The target is a protein N-acetyltransferase of the RimJ/RimL family, from Microbacteriaceae.

Target sequence: MAYPLITERLSIAPLAGADAAAFARYRQEPGVALYQSWSADFSEAAALSIVAGQPAGDLPGPGQWLQLGVHFRNGGRLLGDVAVHRLSEQPDTFELGVTFAGEHQGRGYATESMLALLGFLFDVHGAHRVLAHCDARNGAVAAVLRKAGLQQESRQVEADWFKGEWTTLDTYALLGREWPRGAARG

Starting minibinder sequence: SRWPRALVLGAPASLDERRRANRAREQLAARVRREKPDLTPEEARKVVREAARALVDGEDGREELDRLFAADDADGVIAAIEEQARIEIHPP

In silico complex, binder last:
């Protein structure tokens, strides 16, 4: 299955140049930036550079990331993004990231997007394992991961030096054999 | 190597890439503080972040970054940020 991935409410496809302004705007929200590598002064020029640097194809190559924009199904605004990383040192293993604009949080969009991406990875591409890392304080992302069916595998207390402090890192994962076929409801 | 793009652009990064980008950022901040010791660690990190943004936002800086990315020259990316940061703390 190629892009867009279509859900009940959403259309998910590689982030494009037309998305750059909206992408930069929600990255500039302090609450969105809180646990992320960027800060609230993130620029549209940086957004355009990220878009220009994305790999072609349905999946990223080993060690690469593909950033997917999430829009309402029938056109409209960019709501957020999900990102997928193919690990280079382990076959058929992917890492995920998720970020949504503040006004589009709390509506189930992140979970719906994650389920669609998991269906794509597991049902279409035969992934072995999917994982995500998050700051232990990031309850919103943890809730999305759990609702999508990932289970917490570790908590590494104060193991990650990030933005000037020691932070606790949680890891969530799901195996292909644990994924019920067709669960994405797409 | 993807971690220099994470350092400069805030591109998505694996855990290892994020850790490498964070270490480079801290090293740059320490160099800024060595040149301007009255800055707090937080202020020095801000100088580094603003230097990286200035490179991305400027046409000449963007051209240089694109060349360095294409060459997979992580040391060059770090050097470009350091030079921009030095300009910011020592304006003409």
């Amino acid at each position: 299955m190629a892009y867009p991935l279509i859900t009940e409410r959403l259309s998910i496809a590689p982030l494009a140049g037309a998305d750059a302004a909206a992408f930069a705007r929600y990255r500039q929200e302090p609450g969105v930036a809180l646990y992320q590598s960027w800060s609230a002064d993130f620029s549209e020029a940086a957004a355009l550079s990220i878009v220009a640097g994305q790999p072609a194809g349905d999946l990223p190559g080993p060690g690469q990331w593909l950033q997917l924009g999430v829009h309402f199904r029938n056109g409209g605004r960019l709501l957020g993004d999900v990102a997928v990383h193919r690990l280079s040192e382990q076959p058929d293993t992917f890492e995920l990231g998720v970020t949504f604009a503040g006004e589009h949080q709390g509506r189930g969009y992140a979970t719906e997007s994650m389920l669609a991406l998991l269906g794509f990875l597991f049902d279409v591409h035969g992934a072995h394992r999917v994982l995500a890392h998050c700051d232990a304080r990031n309850g919103a992302v943890a809730a999305v991961l759990r609702k999508a069916g990932l289970q917490q595998e570790s908590r590494q207390v104060e193991a990650d030096w990030f933005k000037g402090e020691w932070t606790t890192l949680d890891t969530y994962a799901l195996l292909g054999r644990e994924w019920p076929r067709g669960a994405a409801r797409g | 190597s993807r971690w220099p793009r994470a350092l400069v652009l805030g591109a998505p990064a694996s855990l290892d890439e994020r850790r490498r980008a964070n270490r480079a950022r801290e090293q740059l901040a320490a160099r800024v503080r060595r040149e301007k010791p009255d800055l707090t660690p937080e202020e020095a990190r801000k100088v580094v972040r603003e230097a990286a943004r200035a490179l991305v936002d400027g046409e000449d800086g963007r051209e240089e970054l694109d060349r360095l990315f294409a060459a997979d020259d992580a040391d060059g990316v770090i050097a470009a940020i350091e030079e921009q940061a030095r300009i910011e703390i020592h304006p003409p």

All structures and changes in binding described here are computed, not measured.

The first step swaps the binder's arginine 2 to tyrosine, and the variant shows essentially unchanged predicted binding. Arg2, in the first helix, only grazes the target's Gly53 and Gly63, whereas tyrosine rests against its Trp65. The new aromatic contact brings no evident gain, and the starting design remains the incumbent, the best design so far.

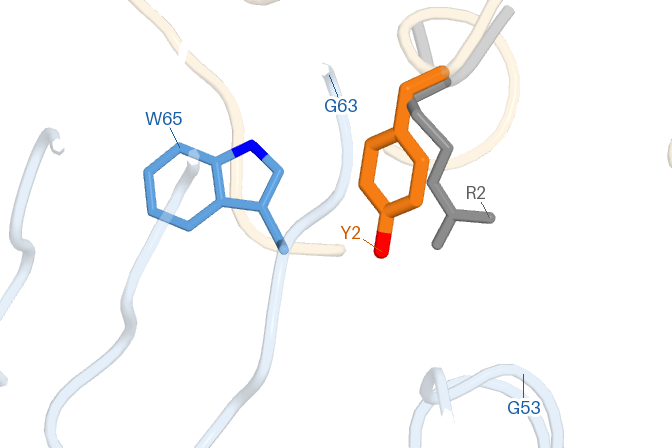
Arginine 2 to tyrosine near the target's Gly53, Gly63 and Trp65, with the old side chain gray, the new one orange and target residues blue. Here and below, any dashes link polar atoms that lie close in one sampled model; a bond that most other predictions lack is treated as absent in the text.

The next step combines proline 12 to lysine, serine 14 to histidine and glutamate 26 to tyrosine. For predicted binding, this is very harmful. In the binder's loop, Lys12 hydrogen-bonds to the target's Gln36 and Trp65 but gives up proline's packing on Gln67, while His14 settles against the target's His85 and Leu87. Tyr26 leaves the target's Trp161 for Gly164. The new contacts may not repay the lost ones, though no single swap can be blamed.

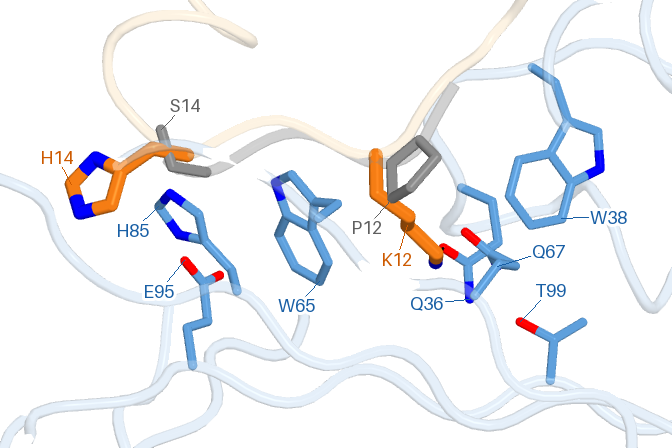
Proline 12 to lysine and serine 14 to histidine, with the target's Gln36, Trp65, Gln67 and His85.

Predicted binding after arginine 2 to tyrosine, leucine 15 to histidine and asparagine 22 to leucine is much weaker. Tyr2 again meets the target's Trp65, and Leu22 keeps asparagine's contact with its Phe162. Leu15 lies against the target's His133 and Leu169, but the more polar histidine trades His133 for Asp160. The binder's Glu26 and Arg53 also lose packing. Since Tyr2 alone is neutral, suspicion falls on the other two swaps.

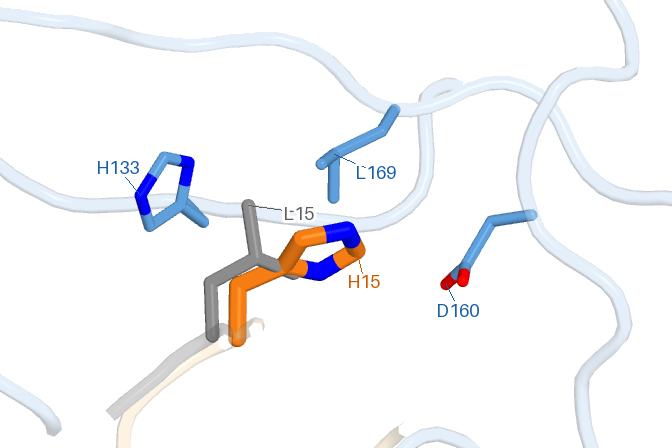
Leucine 15 to histidine beside the target's His133, Asp160 and Leu169.

Glutamate 17 to histidine follows, and all told the variant is predicted to bind more weakly. Glu17, in the second helix, hydrogen-bonds to the target's Trp65, as suits a carboxylate facing an indole ring. Histidine makes no lasting contact, so the missing bond is a plausible cause.

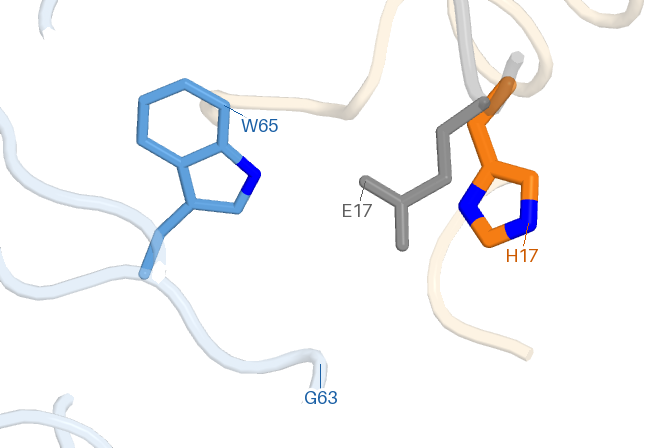
Glutamate 17 to histidine near the target's Gly63 and Trp65.

In the asparagine 22 to glutamate variant, the modelled association is stronger than in the incumbent. Asn22, also in the second helix, packs against the target's Phe162. Glutamate keeps that contact, adds Trp161 and hydrogen-bonds to the backbone of Lys163. Its extra methylene probably lets it lie along the rings while the carboxylate reaches the main chain. This variant becomes the incumbent.

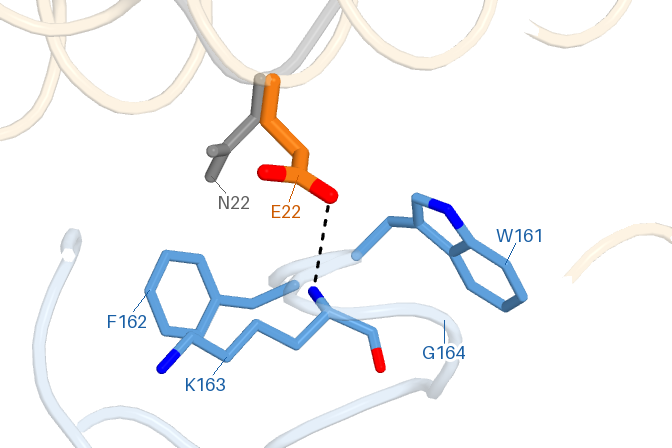
Asparagine 22 to glutamate with the target's Trp161, Phe162 and Lys163.

Alanine 13 to glycine, computed against the new incumbent, is strongly negative for binding. Ala13 merely brushes the target's Trp65, yet with glycine no reliable bound arrangement emerges. So faint a contact hardly explains this; glycine may instead make the binder's loop too flexible.

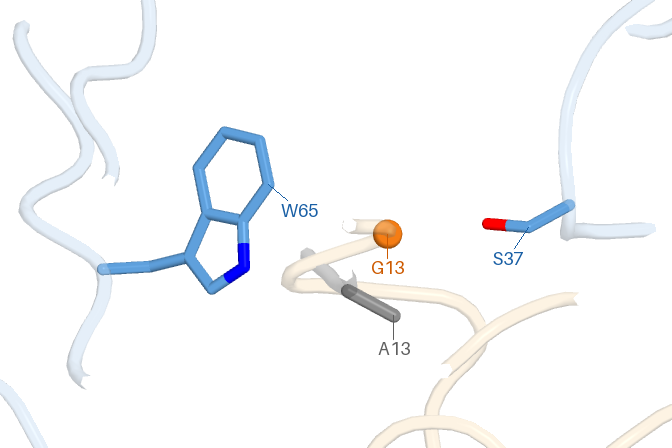
Alanine 13 to glycine near the target's Ser37 and Trp65.

The arginine 62 to methionine variant shows poorer predicted binding. Arg62, in the fourth helix, skims the target's Ala45 and Ser49, and methionine skims only Ser49. The binder's Arg53 even gains a contact with the target's Ser43, so the contacts leave the decline unexplained.

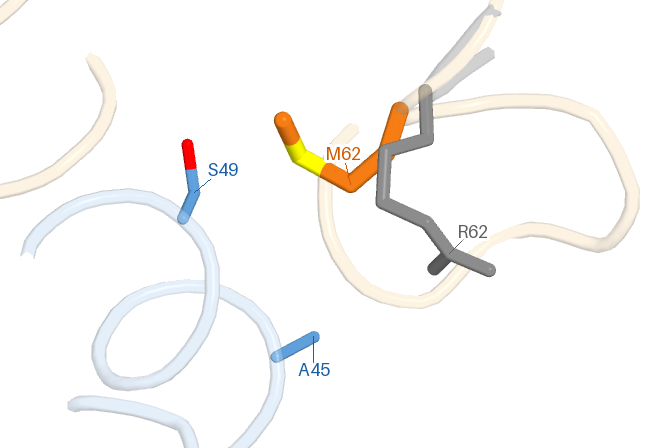
Arginine 62 to methionine near the target's Ala45 and Ser49.

Swapping alanine 11 to valine, arginine 25 to glutamate and arginine 49 to lysine is very harmful to predicted binding. Valine sits on the target's Ile50 as alanine does, and position 25 loses only a glancing touch of its Ser37. The clearest change is in the third helix, where Arg49 forms a salt bridge with the target's Asp41 and the shorter lysine scarcely reaches it. Keeping the charge does not keep the bridge, although that loss is not tested alone.

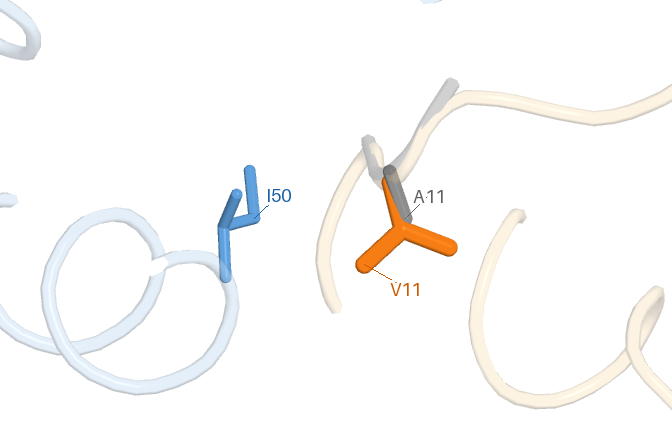
Alanine 11 to valine beside the target's Ile50.

After glutamate 22 to glutamine, arginine 45 to glutamate and valine 56 to tryptophan, predicted binding is far weaker, and the binder cannot be placed with confidence. Glutamine removes the charge from the group that bonds to the target's Lys163 backbone, and Glu45 reverses a peripheral charge. Val56 fits against the target's Ala45 and Ala46, where tryptophan may be too bulky. Any of the three could contribute.

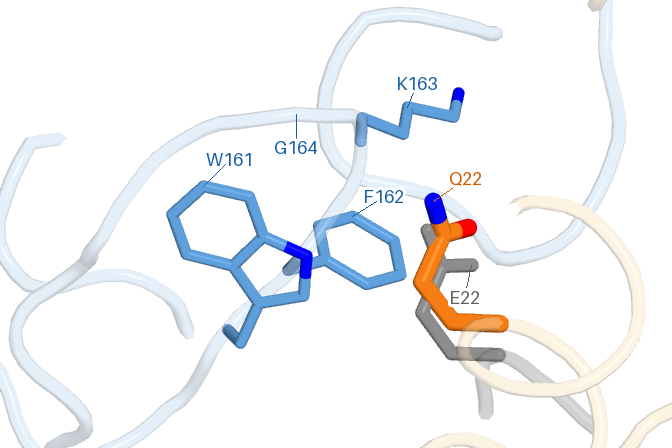
Glutamate 22 to glutamine with the target's Trp161, Phe162 and Lys163.

The next step joins leucine 9 to phenylalanine, proline 12 to tryptophan and arginine 19 to histidine. All told, the variant is expected to bind far more weakly, and its position on the target is uncertain. In the incumbent, Leu9 lies on the target's Ala46 and Ser49, and Pro12 on its Trp65 and Gln67; large rings might crowd both sites. Histidine is also a poor substitute for Arg19, which hydrogen-bonds to the target's Gln156 and pairs with its Asp160.

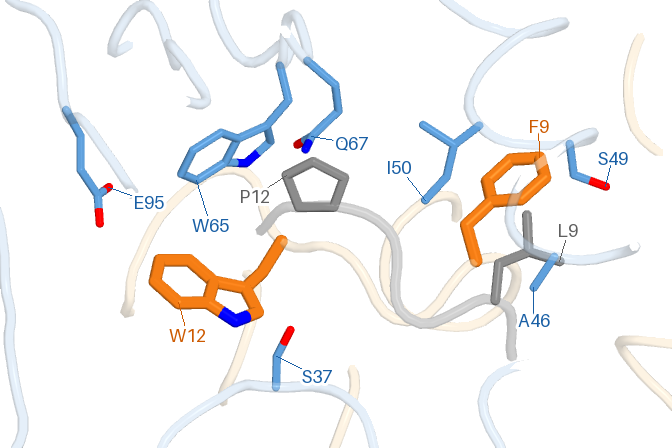
Proline 12 to tryptophan and leucine 9 to phenylalanine, with the target's Ala46, Ser49, Trp65 and Gln67.

With serine 14 to glutamate, glutamate 17 to phenylalanine and arginine 45 to lysine, the modelled association is much weaker than in the incumbent. No dependable complex results. All three original residues, Glu17 now included, touch the target only lightly, so lost contacts explain little. One possibility is repulsion between Glu14 and the target's nearby Glu95.

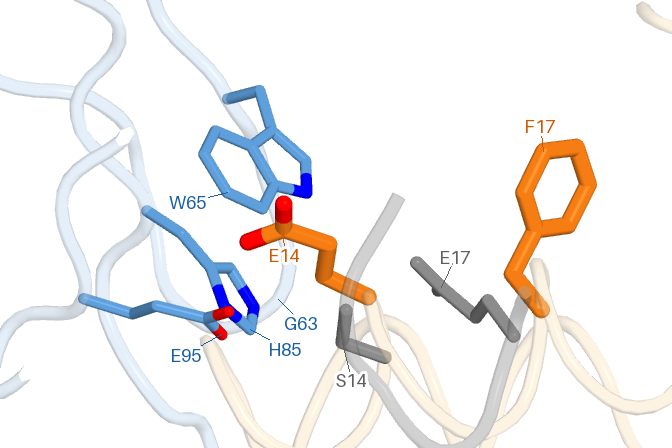
Serine 14 to glutamate and glutamate 17 to phenylalanine, overlaid on the earlier design's pose near the target's Trp65, His85 and Glu95.

Leucine 9 to phenylalanine, proline 12 to valine and arginine 19 to alanine, computed together, are strongly negative for binding. Again the binder finds no convincing placement. Alanine cannot supply arginine's bonds to the target's Gln156 and Asp160. Both sets containing Phe9 also remove Arg19, so those effects cannot be separated from each other or from the swap at position 12.

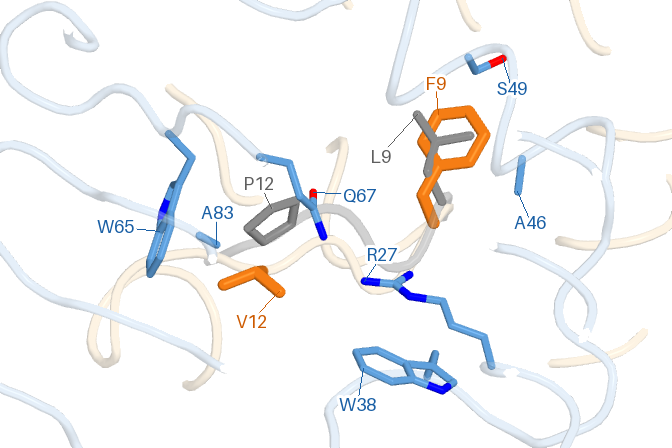
Leucine 9 to phenylalanine and proline 12 to valine, overlaid on the earlier design's pose near the target's Ala46, Ser49, Trp65 and Gln67.

The variant with arginine 5 to glutamate, glutamate 22 to aspartate and arginine 53 to leucine shows much poorer predicted binding. Each swap costs a hydrogen bond to the target's backbone: Arg5 to Ser49, Glu22 to Lys163 and Arg53 to Asp41. Leu53 still packs on Asp41, but Asp22, one methylene shorter, only grazes the target's Trp161 and Phe162. The binder's Ala11 and Glu26 lose their contacts too, suggesting a wider loosening.

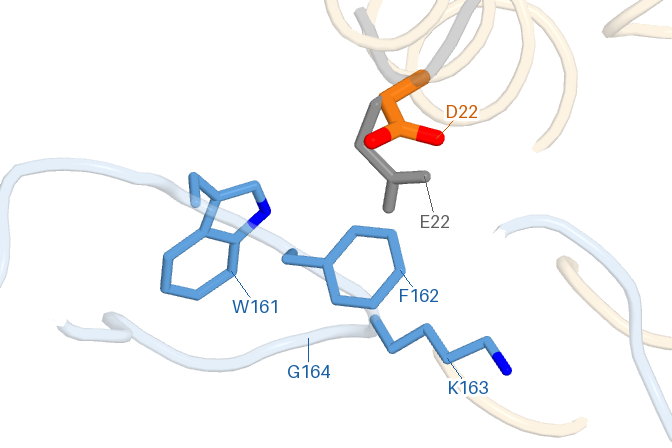
Glutamate 22 to aspartate with the target's Trp161, Phe162 and Lys163.

For predicted binding, glutamate 22 to arginine alone is very harmful, leaving no trustworthy pose. Arginine is longer, positively charged and unable to accept a hydrogen bond through its side chain. It probably suits the target's Lys163 backbone poorly and may be repelled by that lysine's charge.

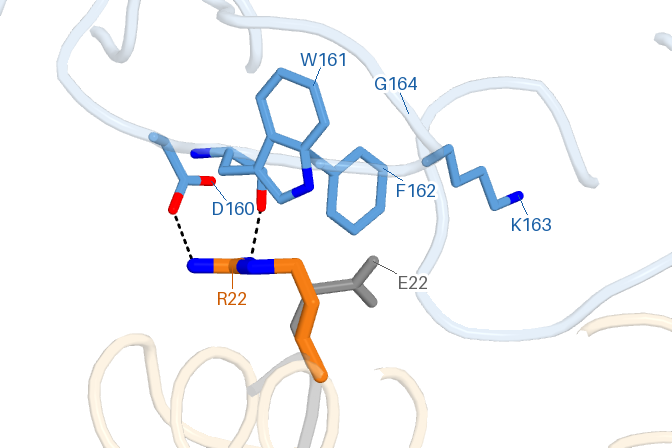
Glutamate 22 to arginine beside the target's Asp160, Trp161, Phe162 and Lys163.

Predicted binding after proline 12 to leucine is stronger. Leucine keeps proline's partners, the target's Trp65 and Gln67, while the binder's Leu9 regains contact with the target's Ile50 and Glu22 slips off its Trp161. A flexible, medium-sized hydrophobic side chain may fill this site better than proline. Lysine, tryptophan and valine appear here only alongside other swaps, so their own fit remains unknown. Leu12 joins Glu22 in the incumbent.

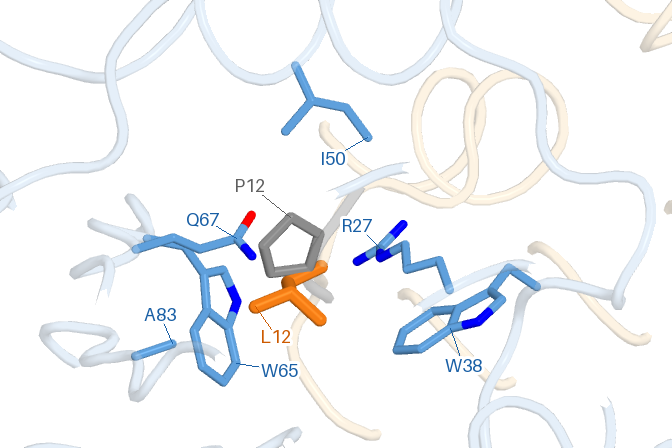
Proline 12 to leucine among the target's Trp38, Ile50, Trp65 and Gln67.

Another step brings serine 1 to proline, glycine 58 to aspartate and isoleucine 87 to arginine. All told, the variant is predicted to bind more strongly. None of these positions holds a steady contact with the target before or after, so any benefit is presumably indirect, perhaps through the binder's own fold. No one swap can take the credit, and all three are carried forward.

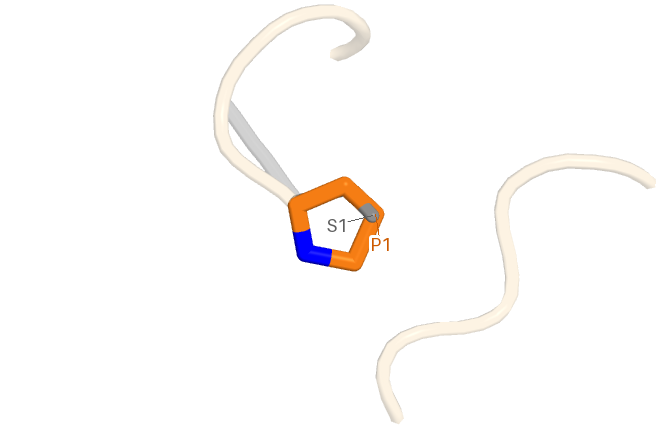
Serine 1 to proline, with no target residue close enough to be drawn.

When alanine 13 to glycine is tried on this incumbent, the modelled association is far weaker. Alanine's faint touch on the target's Trp65 again gives way to an unresolved placement. Seeing this in two backgrounds supports the idea that alanine helps shape the loop.

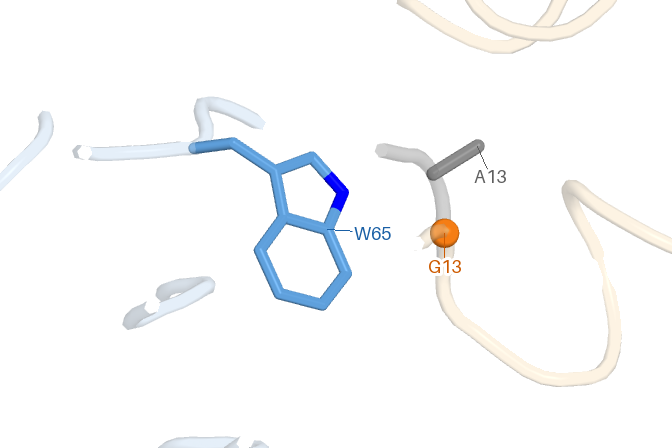
Alanine 13 to glycine near the target's Trp65.

The best design overall carries Pro1, Leu12, Glu22, Asp58 and Arg87. It is predicted to bind far better than the starting design, with a confidently modelled interface.

Final sequence: PRWPRALVLGALASLDERRRAERAREQLAARVRREKPDLTPEEARKVVREAARALVDDEDGREELDRLFAADDADGVIAAIEEQARREIHPP

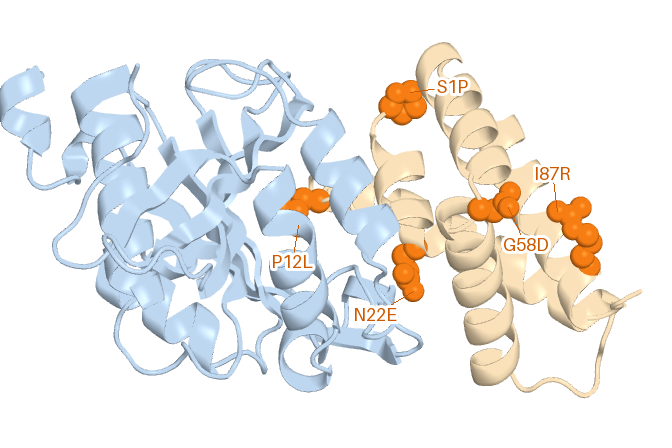
The final complex, with the target pale blue, the binder pale orange and side chains that differ from the start as orange spheres.

Against this target, the predictions favor modestly sized hydrophobic side chains along the binder's first helix and following loop: Leu9 and Ala11 against the target's Ile50, and Leu12 against its Trp65 and Gln67. The binder's Gly10 adds a backbone hydrogen bond to the target's Arg27. In the second helix, the favored design sets Leu15 on the target's His133 and Leu169, Arg18 and Arg19 at its Asp160, Glu22 across its Phe162 to the Lys163 backbone, and Glu26 at its Trp161. In the third, Arg49 and Arg53 hold the target's Asp41, the compact Val56 covers its Ala45 and Ala46, and Asp57 bonds to its Ser43. Of these interface residues, only Leu12 and Glu22 are shown by single swaps to improve the prediction.

The predictions argue most clearly against glycine at binder position 13 and arginine at 22, and less strongly against histidine at 17 and methionine at 62. More tentatively, because the evidence comes from combined swaps, they disfavor large rings at positions 9, 12 and 56, shortening Glu22, and replacing the arginines that bond to the target's aspartates.